The target is a soluble lytic murein transglycosylase-like protein from Burkholderiales, or possibly one domain of it: MNRISLIAFSGAIATAAAHAQPALNARPETVHTPNTCLLQAASYHGVNPLILRAIVYHESRDNPNLVLRNTNGTEDLGLAGLNTVHLAELARYGIRREQLLDGCVNMYVAAWHLRKQVSQYGNTWTAVGSYHSKTPVHRDRYAKQIYDVLLAWRAVP

The starting design is a minibinder of 92 residues: MELVVSRELEEAMRKYGLSRELLDALLRLAEKKFSPKEAFSPAVTVRENGVIYEGVIQKDDDGRKWLYVFEVEEDGDDEELKLVAEVELRER

Predicted structure:
């Protein structure tokens, strides 16, 4: 009865410490970009690479193989947490679900999605939040989450 | 806009070997892609002495504008953006 639960609770204390902060190369004055075409994709679509980098960290902690199932039956996929609701539109470009687990493809699709928000709102925190949601309370919360990632990296004033 | 030359900027320039010409070039390129309504610019790129630098303009909560300068370093197949200058900008 108690064999797995006791060990898991010891691990849970360590997990609580993991909630405290971003772990990776987010510490001062250095922003690590995985070799996933991030800088190329941001340049191609004309979006800020630091915003894109922070989205990747926030969504997946840099895991290109991340698959998160949502309660509404959709999934968030790969480095930038791209939702499967986009697959219908992406099909016109020949992009399927499994390709969103490729880091480079994920970055180009994420930059394309962010570019759409920037085209509508400019290079603003509204555009950043709209990457996640058009609903004001969710939009603004997401924008703050991304800002806080950049602040921890000292990549914003 | 113009760079505010502070002690901190002078120290960063000595520490990282940043020329005034590099910083001016980054600012001129970034300002073309920045408008007063925006919170940040896209990145612009300048190569100097074989080193690649990226610059972005960002606004703080008080509306002050800053040029952030990153050195692009390769780490195996990955890239690293190292912050080498954070420069306040002033309107002319």
């Amino acid at each position: 009865m108690n064999r797995i639960s006791l060990i898991a609770f010891s691990g849970a204390i360590a997990t609580a410490a993991a909630h405290a902060q971003p772990a990776l190369n987010a510490r001062p004055e250095t922003v690590h970009t995985p070799n996933t075409c991030l800088l190329q994709a941001a340049s191609y679509h004309g979006v800020n690479p630091l915003i894109l980098r922070a989205i990747v960290y926030h969504e997946s902690r840099d895991n290109p193989n991340l698959v998160l199932r949502n309660t509404n039956g959709t999934e968030d996929l790969g480095l930038a947490g791209l939702n499967t609701v986009h697959l219908a539109e992406l099909a016109r470009y020949g992009i399927r679900r499994e390709q969103l687990l490729d880091g480079c493809v994920n970055m180009y699709v994420a930059a394309w999605h962010l570019r759409k928000q920037v085209s509508q709102y400019g290079n603003t925190w509204t555009a950043v939040g709209s990457y996640h949601s058009k609903t004001p309370v969710h939009r603004d919360r997401y924008a703050k989450q991304i800002y806080d990632v950049l602040l921890a990296w000292r990549a914003v004033p | 806009m113009e760079l505010v030359v502070s002690r901190e900027l002078e120290e960063a320039m000595r520490k990282y070997g940043l020329s005034r010409e590099l910083l001016d070039a980054l600012l001129r390129l970034a300002e073309k892609k920045f408008s007063p309504k925006e919170a940040f610019s896209p990145a612009v790129t300048v190569r100097e002495n074989g080193v690649i630098y990226e610059g972005v303009i960002q606004k703080d909560d008080d509306g002050r504008k800053w040029l952030y300068v990153f050195e692009v370093e390769e780490d195996g197949d990955d890239e690293e953006l190292k912050l080498v200058a954070e420069v306040e900008l002033r309107e002319r």

The binder meets the target in three places. Its loop from Glu38 to Ala43 lies against the target's Val47 to Ile51 and Asn123 to Val128. Its second and third strands face the target's Leu39, Leu50 and C-terminal tail, Ala155 to Pro157. Its fourth strand pairs, backbone to backbone, with the target's Glu29 to Thr33. All structures and binding effects described here are computed, not measured. Each trial makes one or more swaps in the reference, the best binder so far.

The first trial is F70V+K82R. Binder Phe70, on the third strand, rests on target Leu50, while Lys82, on the fourth, only grazes target Glu29 and Thr30. For this pair, predicted binding is much lower. No reliable pose emerges. Valine may be too short to cover Leu50, though the two swaps cannot be judged apart.

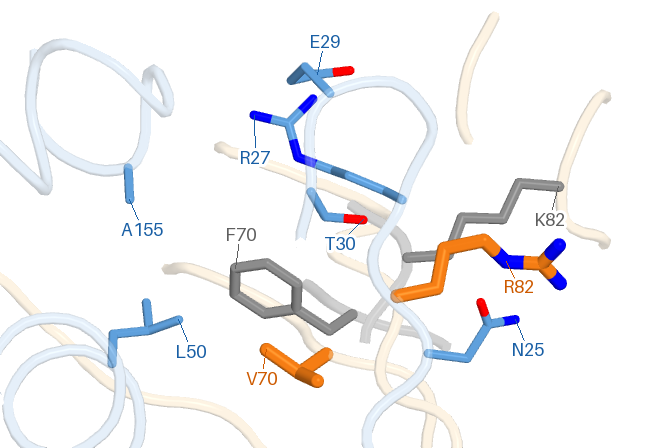
F70V+K82R near target Leu50, Glu29 and Thr30, with old side chains in gray, new ones in orange and target residues in blue. These views use one predicted model apiece and draw its polar contacts as dashes; the description keeps to bonds found in a majority of the models.

In P42A+E79I+L81Y, the binder's Pro42 starts against target Val47, and its Glu79 and Leu81 pair with the target's strand and touch target Leu39. When these swaps are applied, contact with the target should weaken sharply. The model finds no convincing arrangement. A looser loop without proline, or crowding by tyrosine, could each contribute.

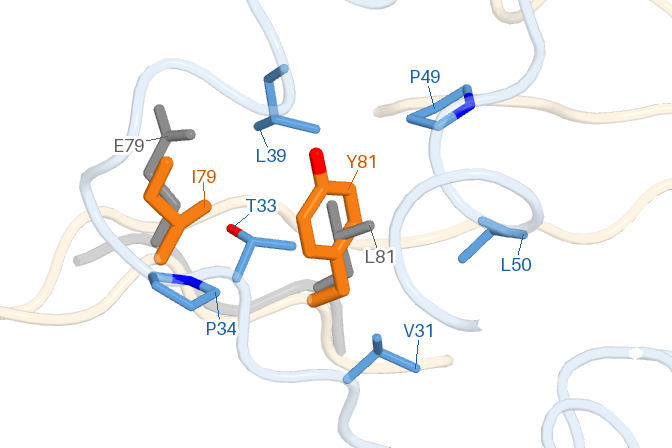
E79I and L81Y near target Val31, Thr33 and Leu39, with the variant laid onto the earlier pose.

K59L+F70A replaces binder Lys59, which brushes target Pro157, and again the ring over target Leu50. Predicted affinity falls steeply, and the binder cannot be placed with confidence. As in the first trial, a small residue at position 70 may leave Leu50 uncovered, but again it has a companion swap.

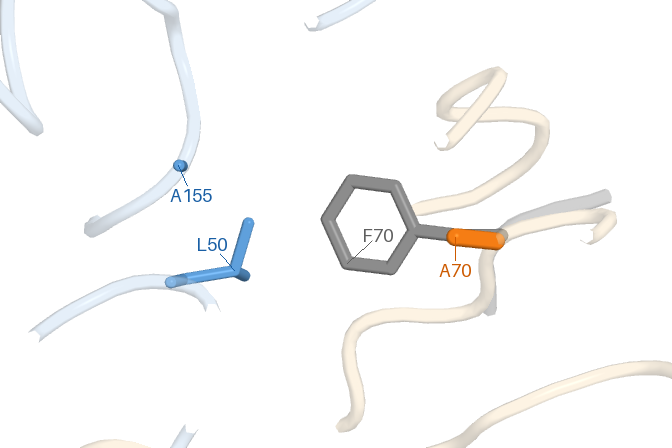
F70A beside target Leu50 and Ala155.

F40Y+E79A+L81N alters the same two strand positions along with binder Phe40, which nestles among the target's Asn48, Ile51, Asn123, Thr124, Trp125 and Val128. In silico, affinity declines far below that of the reference, with no dependable pose. Burying a hydroxyl in a largely greasy pocket could be costly, as could putting polar asparagine against target Leu39.

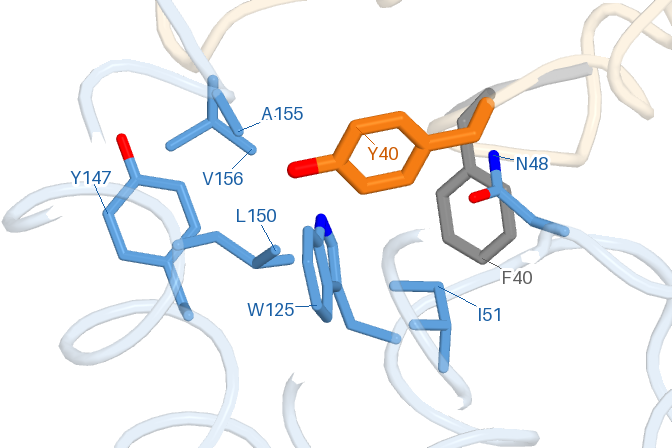
F40Y among target Asn48, Ile51 and Trp125, with the variant laid onto the earlier pose.

Q58S acts alone on the second strand, where binder Gln58 hydrogen-bonds to the backbone of target Ala155 and leans on Val156 and Pro157. Compared with the reference, it is predicted to reduce affinity greatly. The placement becomes uncertain. Serine can form hydrogen bonds, but it is probably too short to reach the tail.

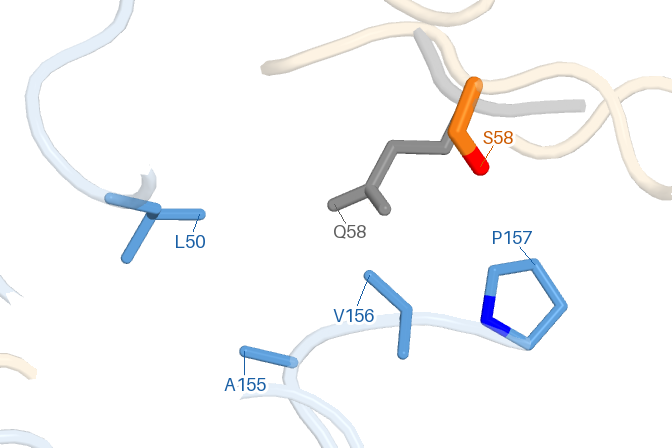
Q58S facing target Ala155, Val156 and Pro157, with the variant laid onto the earlier pose.

A43F+L83F puts rings at binder Ala43, which touches target Pro49, and Leu83, which pairs with and lies against target Glu29. For this variant, modelled binding is far lower. There is no trustworthy pose to inspect, although a ring may simply not fit where a methyl group meets Pro49.

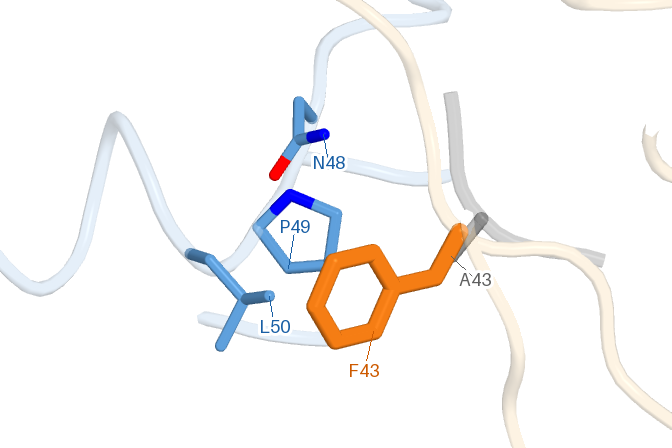
A43F next to target Pro49, with the variant laid onto the earlier pose.

F70Y adds a hydroxyl to the binder ring that rests on target Leu50. With this swap, contact with the target is expected to strengthen greatly, and the variant becomes the reference. Tyr70 still covers Leu50, and binder Leu81 now reaches it too. Closer packing around that leucine may help, but the hydroxyl shows no hydrogen bond to the target, so the contacts only partly explain the gain.

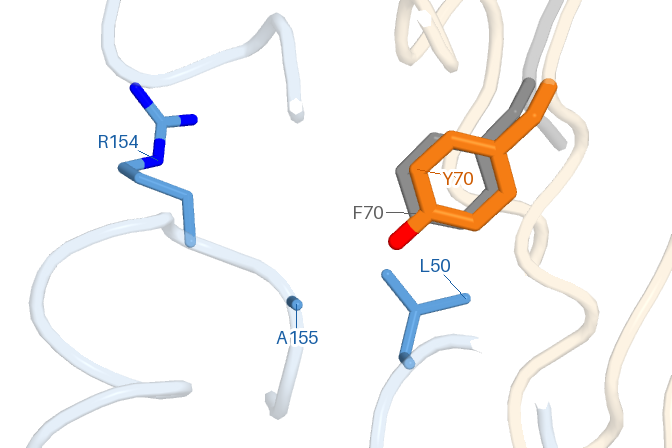
F70Y beside target Leu50, Arg154 and Ala155.

Q58I returns to the binder glutamine that bonds to target Ala155 and lies along the tail. Predicted affinity stays about level, and the reference is unchanged. Ile58 gives up the hydrogen bond but keeps the contact with target Val156 and Pro157. Taken with the serine result, this suggests that enough bulk to cover the tail matters more than the bond.

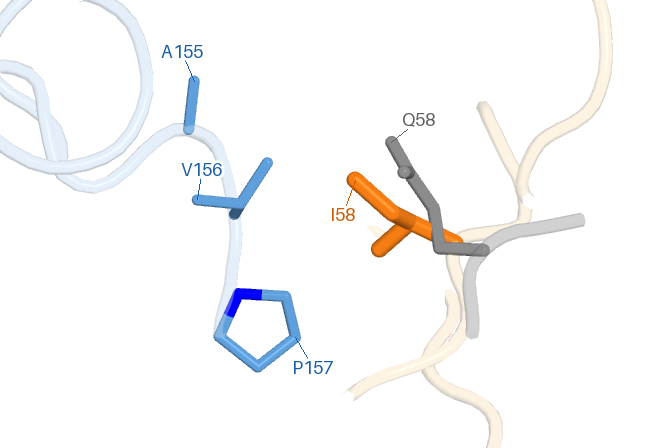
Q58I facing target Ala155, Val156 and Pro157.

K15R+E38D combines a swap in the binder's first helix, which makes no steady target contact there, with one at Glu38, which hydrogen-bonds to the backbone and side chain of target Asn123. Computed affinity improves over the reference, and both swaps are carried forward. Arg15 stays clear of the target. Asp38 still touches Asn123 and bonds to its backbone, but loses the side-chain bond. The contacts do not account for the improvement, and neither swap can claim it alone.

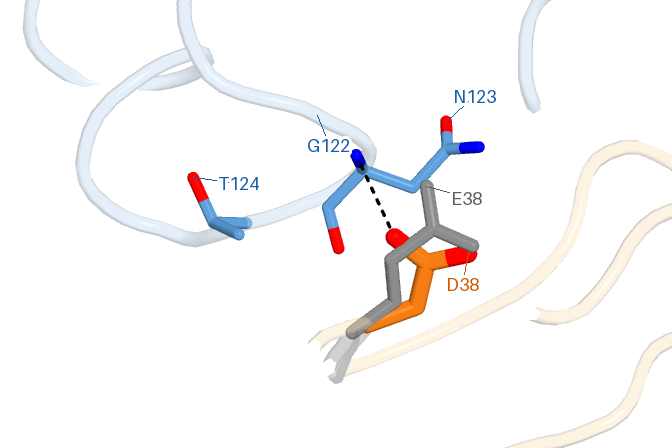
E38D beside target Gly122, Asn123 and Thr124.

E73D+D77V changes binder Glu73, which has no lasting target contact, and Asp77, a loop residue that skims target Thr36. The pair is predicted to reduce affinity severely. Val77 touches target His19 and makes a backbone bond with Thr36, but binder Glu80 loses its bond to target His32 and Leu81 leaves target Leu50. The new contacts seem to come at the expense of the neighboring strand's fit.

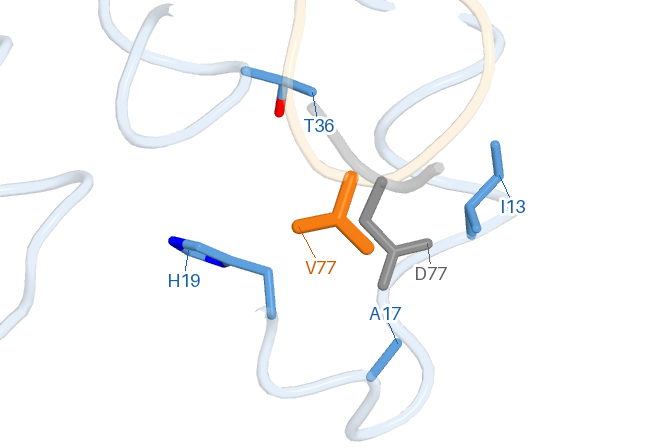
D77V near target His19 and Thr36, with the old binder laid onto the new pose.

K65P places proline on the third strand, where binder Lys65 has no steady target partner. For this swap, predicted binding is about the same, and it is not kept. Pro65 also stays off the target. Binder Asp61 gains a hydrogen bond to target Tyr147, while Gln58 slips off target Val156 and Glu80 loses target His32, changes that may roughly cancel.

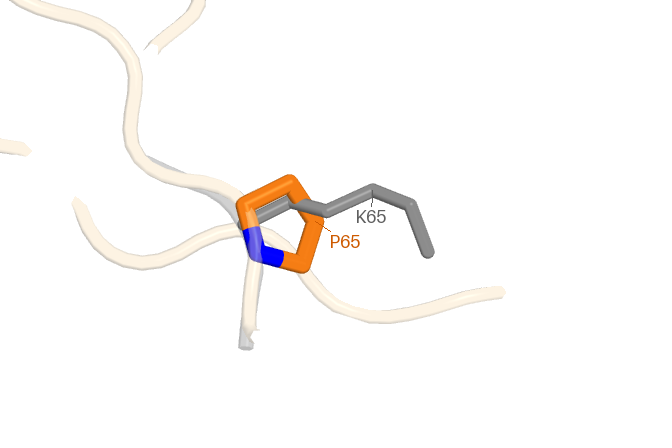
K65P, with no target residue close enough to be drawn.

D77L changes only the binder aspartate near target Thr36. When it is applied, the modelled interaction weakens. Leu77 merely brushes target Asn35 and Thr36, so it adds a greasy side chain with little to bury it against. Together with the valine variant, this suggests that the loop is better served by a small polar residue.

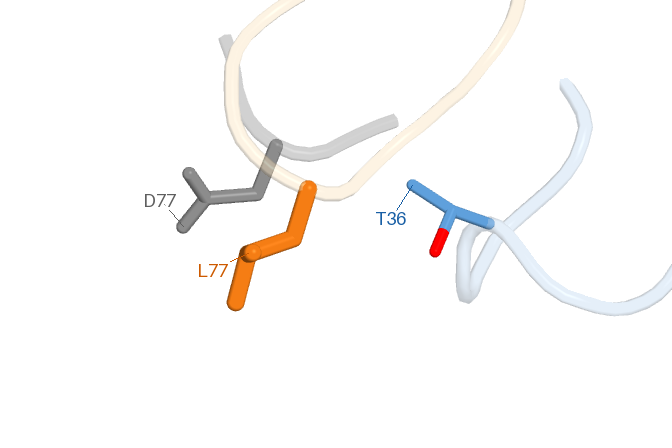
D77L beside target Thr36.

E54F+V56F+E79A spans two binder strands. Glu54 lies just within reach of target Leu39 and Pro49, and Val56 of target Asn48 and Leu50, while Glu79 bonds to target Thr33 and touches Leu39. Predicted affinity rises, and this variant becomes the reference. Phe54 now sits on Pro49 and Leu50, and Phe56 on Asn48 and Leu50. Ala79 keeps only the backbone pairing with Thr33. Binder Leu81 trades Leu50 for target Val31 and Thr33, and Pro42 reaches target Gly46. The rings plausibly bury a hydrophobic patch that was only partly covered, although no swap is tested alone.

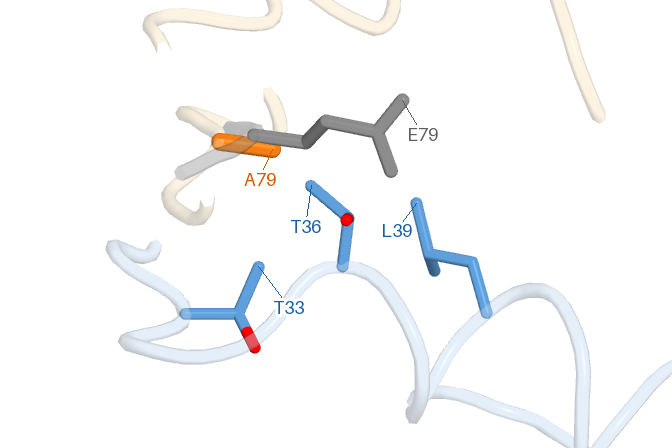
E79A near target Thr33, Thr36 and Leu39.

Y70M substitutes a flexible chain for the binder ring on target Leu50. In silico, affinity declines relative to the reference. Met70 still touches Leu50, but the pose shifts. Binder Phe54 moves from Leu50 to target Leu39, Phe56 leaves target Asn48, and Pro42 leaves target Gly46. A broad, rigid ring seems to hold this surface in register, which also fits the valine and alanine variants.

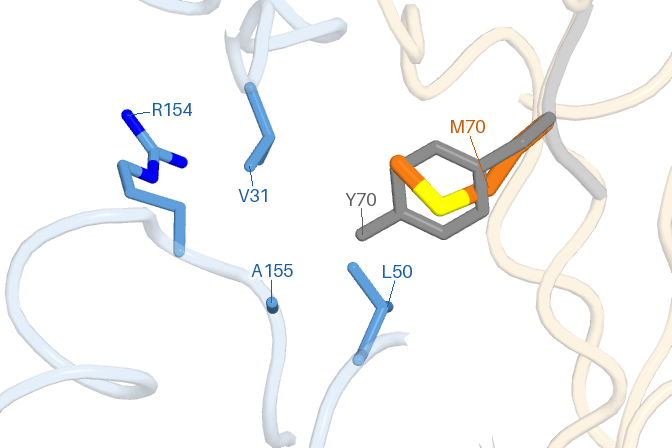
Y70M beside target Leu50, Val31 and Ala155.

D60Y enlarges binder Asp60, which rests against the target's terminal Pro157. It is predicted to lower affinity by a wide margin. Tyr60 still meets Pro157, but binder Trp66 no longer does, Gln58 loses its bond to target Ala155, and Phe56 leaves target Asn48. The added ring probably disturbs a tail that was already well seated.

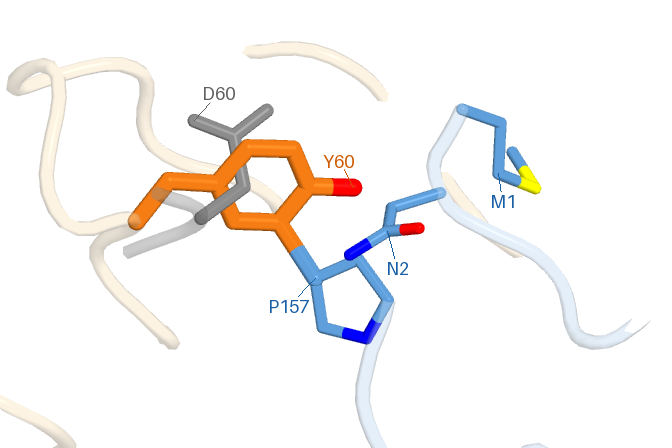
D60Y near target Pro157, Met1 and Asn2.

D38E+E86R lengthens the binder acid at target Asn123 and reverses the charge of binder Glu86, which forms a salt bridge with target Arg154. For this pair, computed binding holds about steady, and the reference stands. Glu38 regains the side-chain bond to Asn123, while Arg86 loses the bridge and only grazes target Glu29, and binder Pro42 leaves target Gly46. The changes may offset each other, or each may matter little.

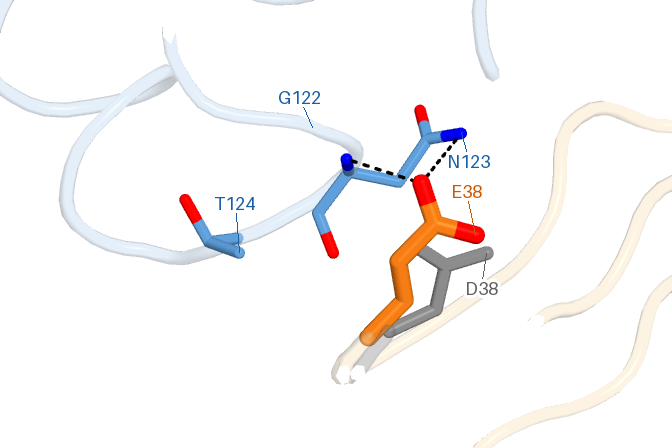
D38E beside target Gly122, Asn123 and Thr124.

D38E+A43L+F54V changes the same acid at target Asn123, binder Ala43 on target Pro49, and binder Phe54 on target Pro49 and Leu50. With these swaps, contact with the target is expected to weaken greatly. Glu38 adds no new bond and Leu43 still touches Pro49, but Val54 has no steady contact. Binder Pro42 loses target Gly46 and Val47, and Phe56 loses target Asn48. In return, Leu81 regains target Leu50 and Ala79 gains a bond to target Thr33. Removing the ring and crowding the loop are both plausible causes.

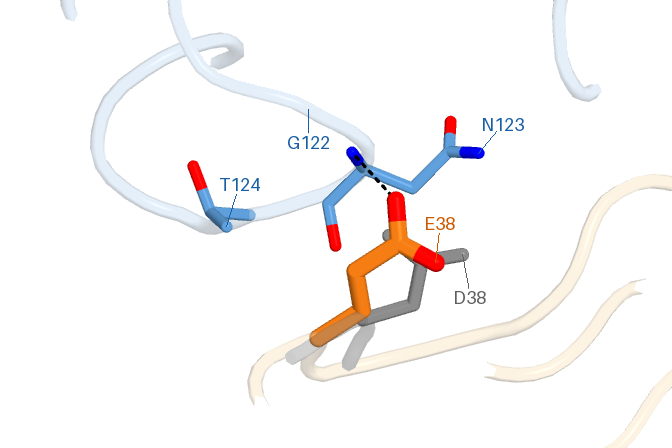
D38E, from the triple variant, near target Gly122, Asn123 and Thr124.

The best design overall therefore carries K15R+E38D+E54F+V56F+F70Y+E79A. It is predicted to bind far better than the starting design, with a confidently modelled interface.

Its sequence is: MELVVSRELEEAMRRYGLSRELLDALLRLAEKKFSPKDAFSPAVTVRENGVIYFGFIQKDDDGRKWLYVYEVEEDGDDAELKLVAEVELRER

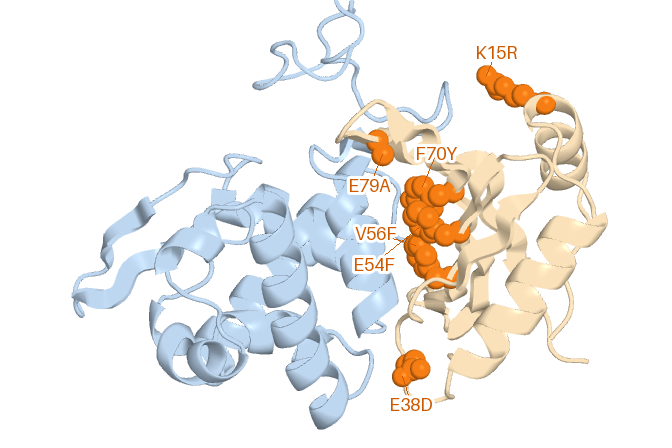
The final complex, with the target in pale blue, the binder in pale orange and the side chains that differ from the start as orange spheres.

Above all, the predictions favor aromatic cover for the target's Asn48, Pro49 and Leu50. Tyrosine at binder position 70 has the clearest support, joined by phenylalanines at 54 and 56. In the binder's loop, they favor keeping Phe40 in its pocket, Pro42 against target Val47 and a small residue at 43, though these were changed only in combination. Position 38 accommodates either acid beside target Asn123.

Along the target's tail, the predictions favor a side chain with the bulk of glutamine or isoleucine at binder position 58 and the compact Asp60, with Trp66 and Tyr68 lying against Pro157. The binder's fourth strand pairs through its backbone at 79, 81 and 83. Alanine suffices at 79, while the best design retains leucine at 81 against target Val31, Thr33 and Leu39. The changes to avoid are small or flexible residues at 70, serine at 58, a bulky ring at 60 and hydrophobic residues at 77.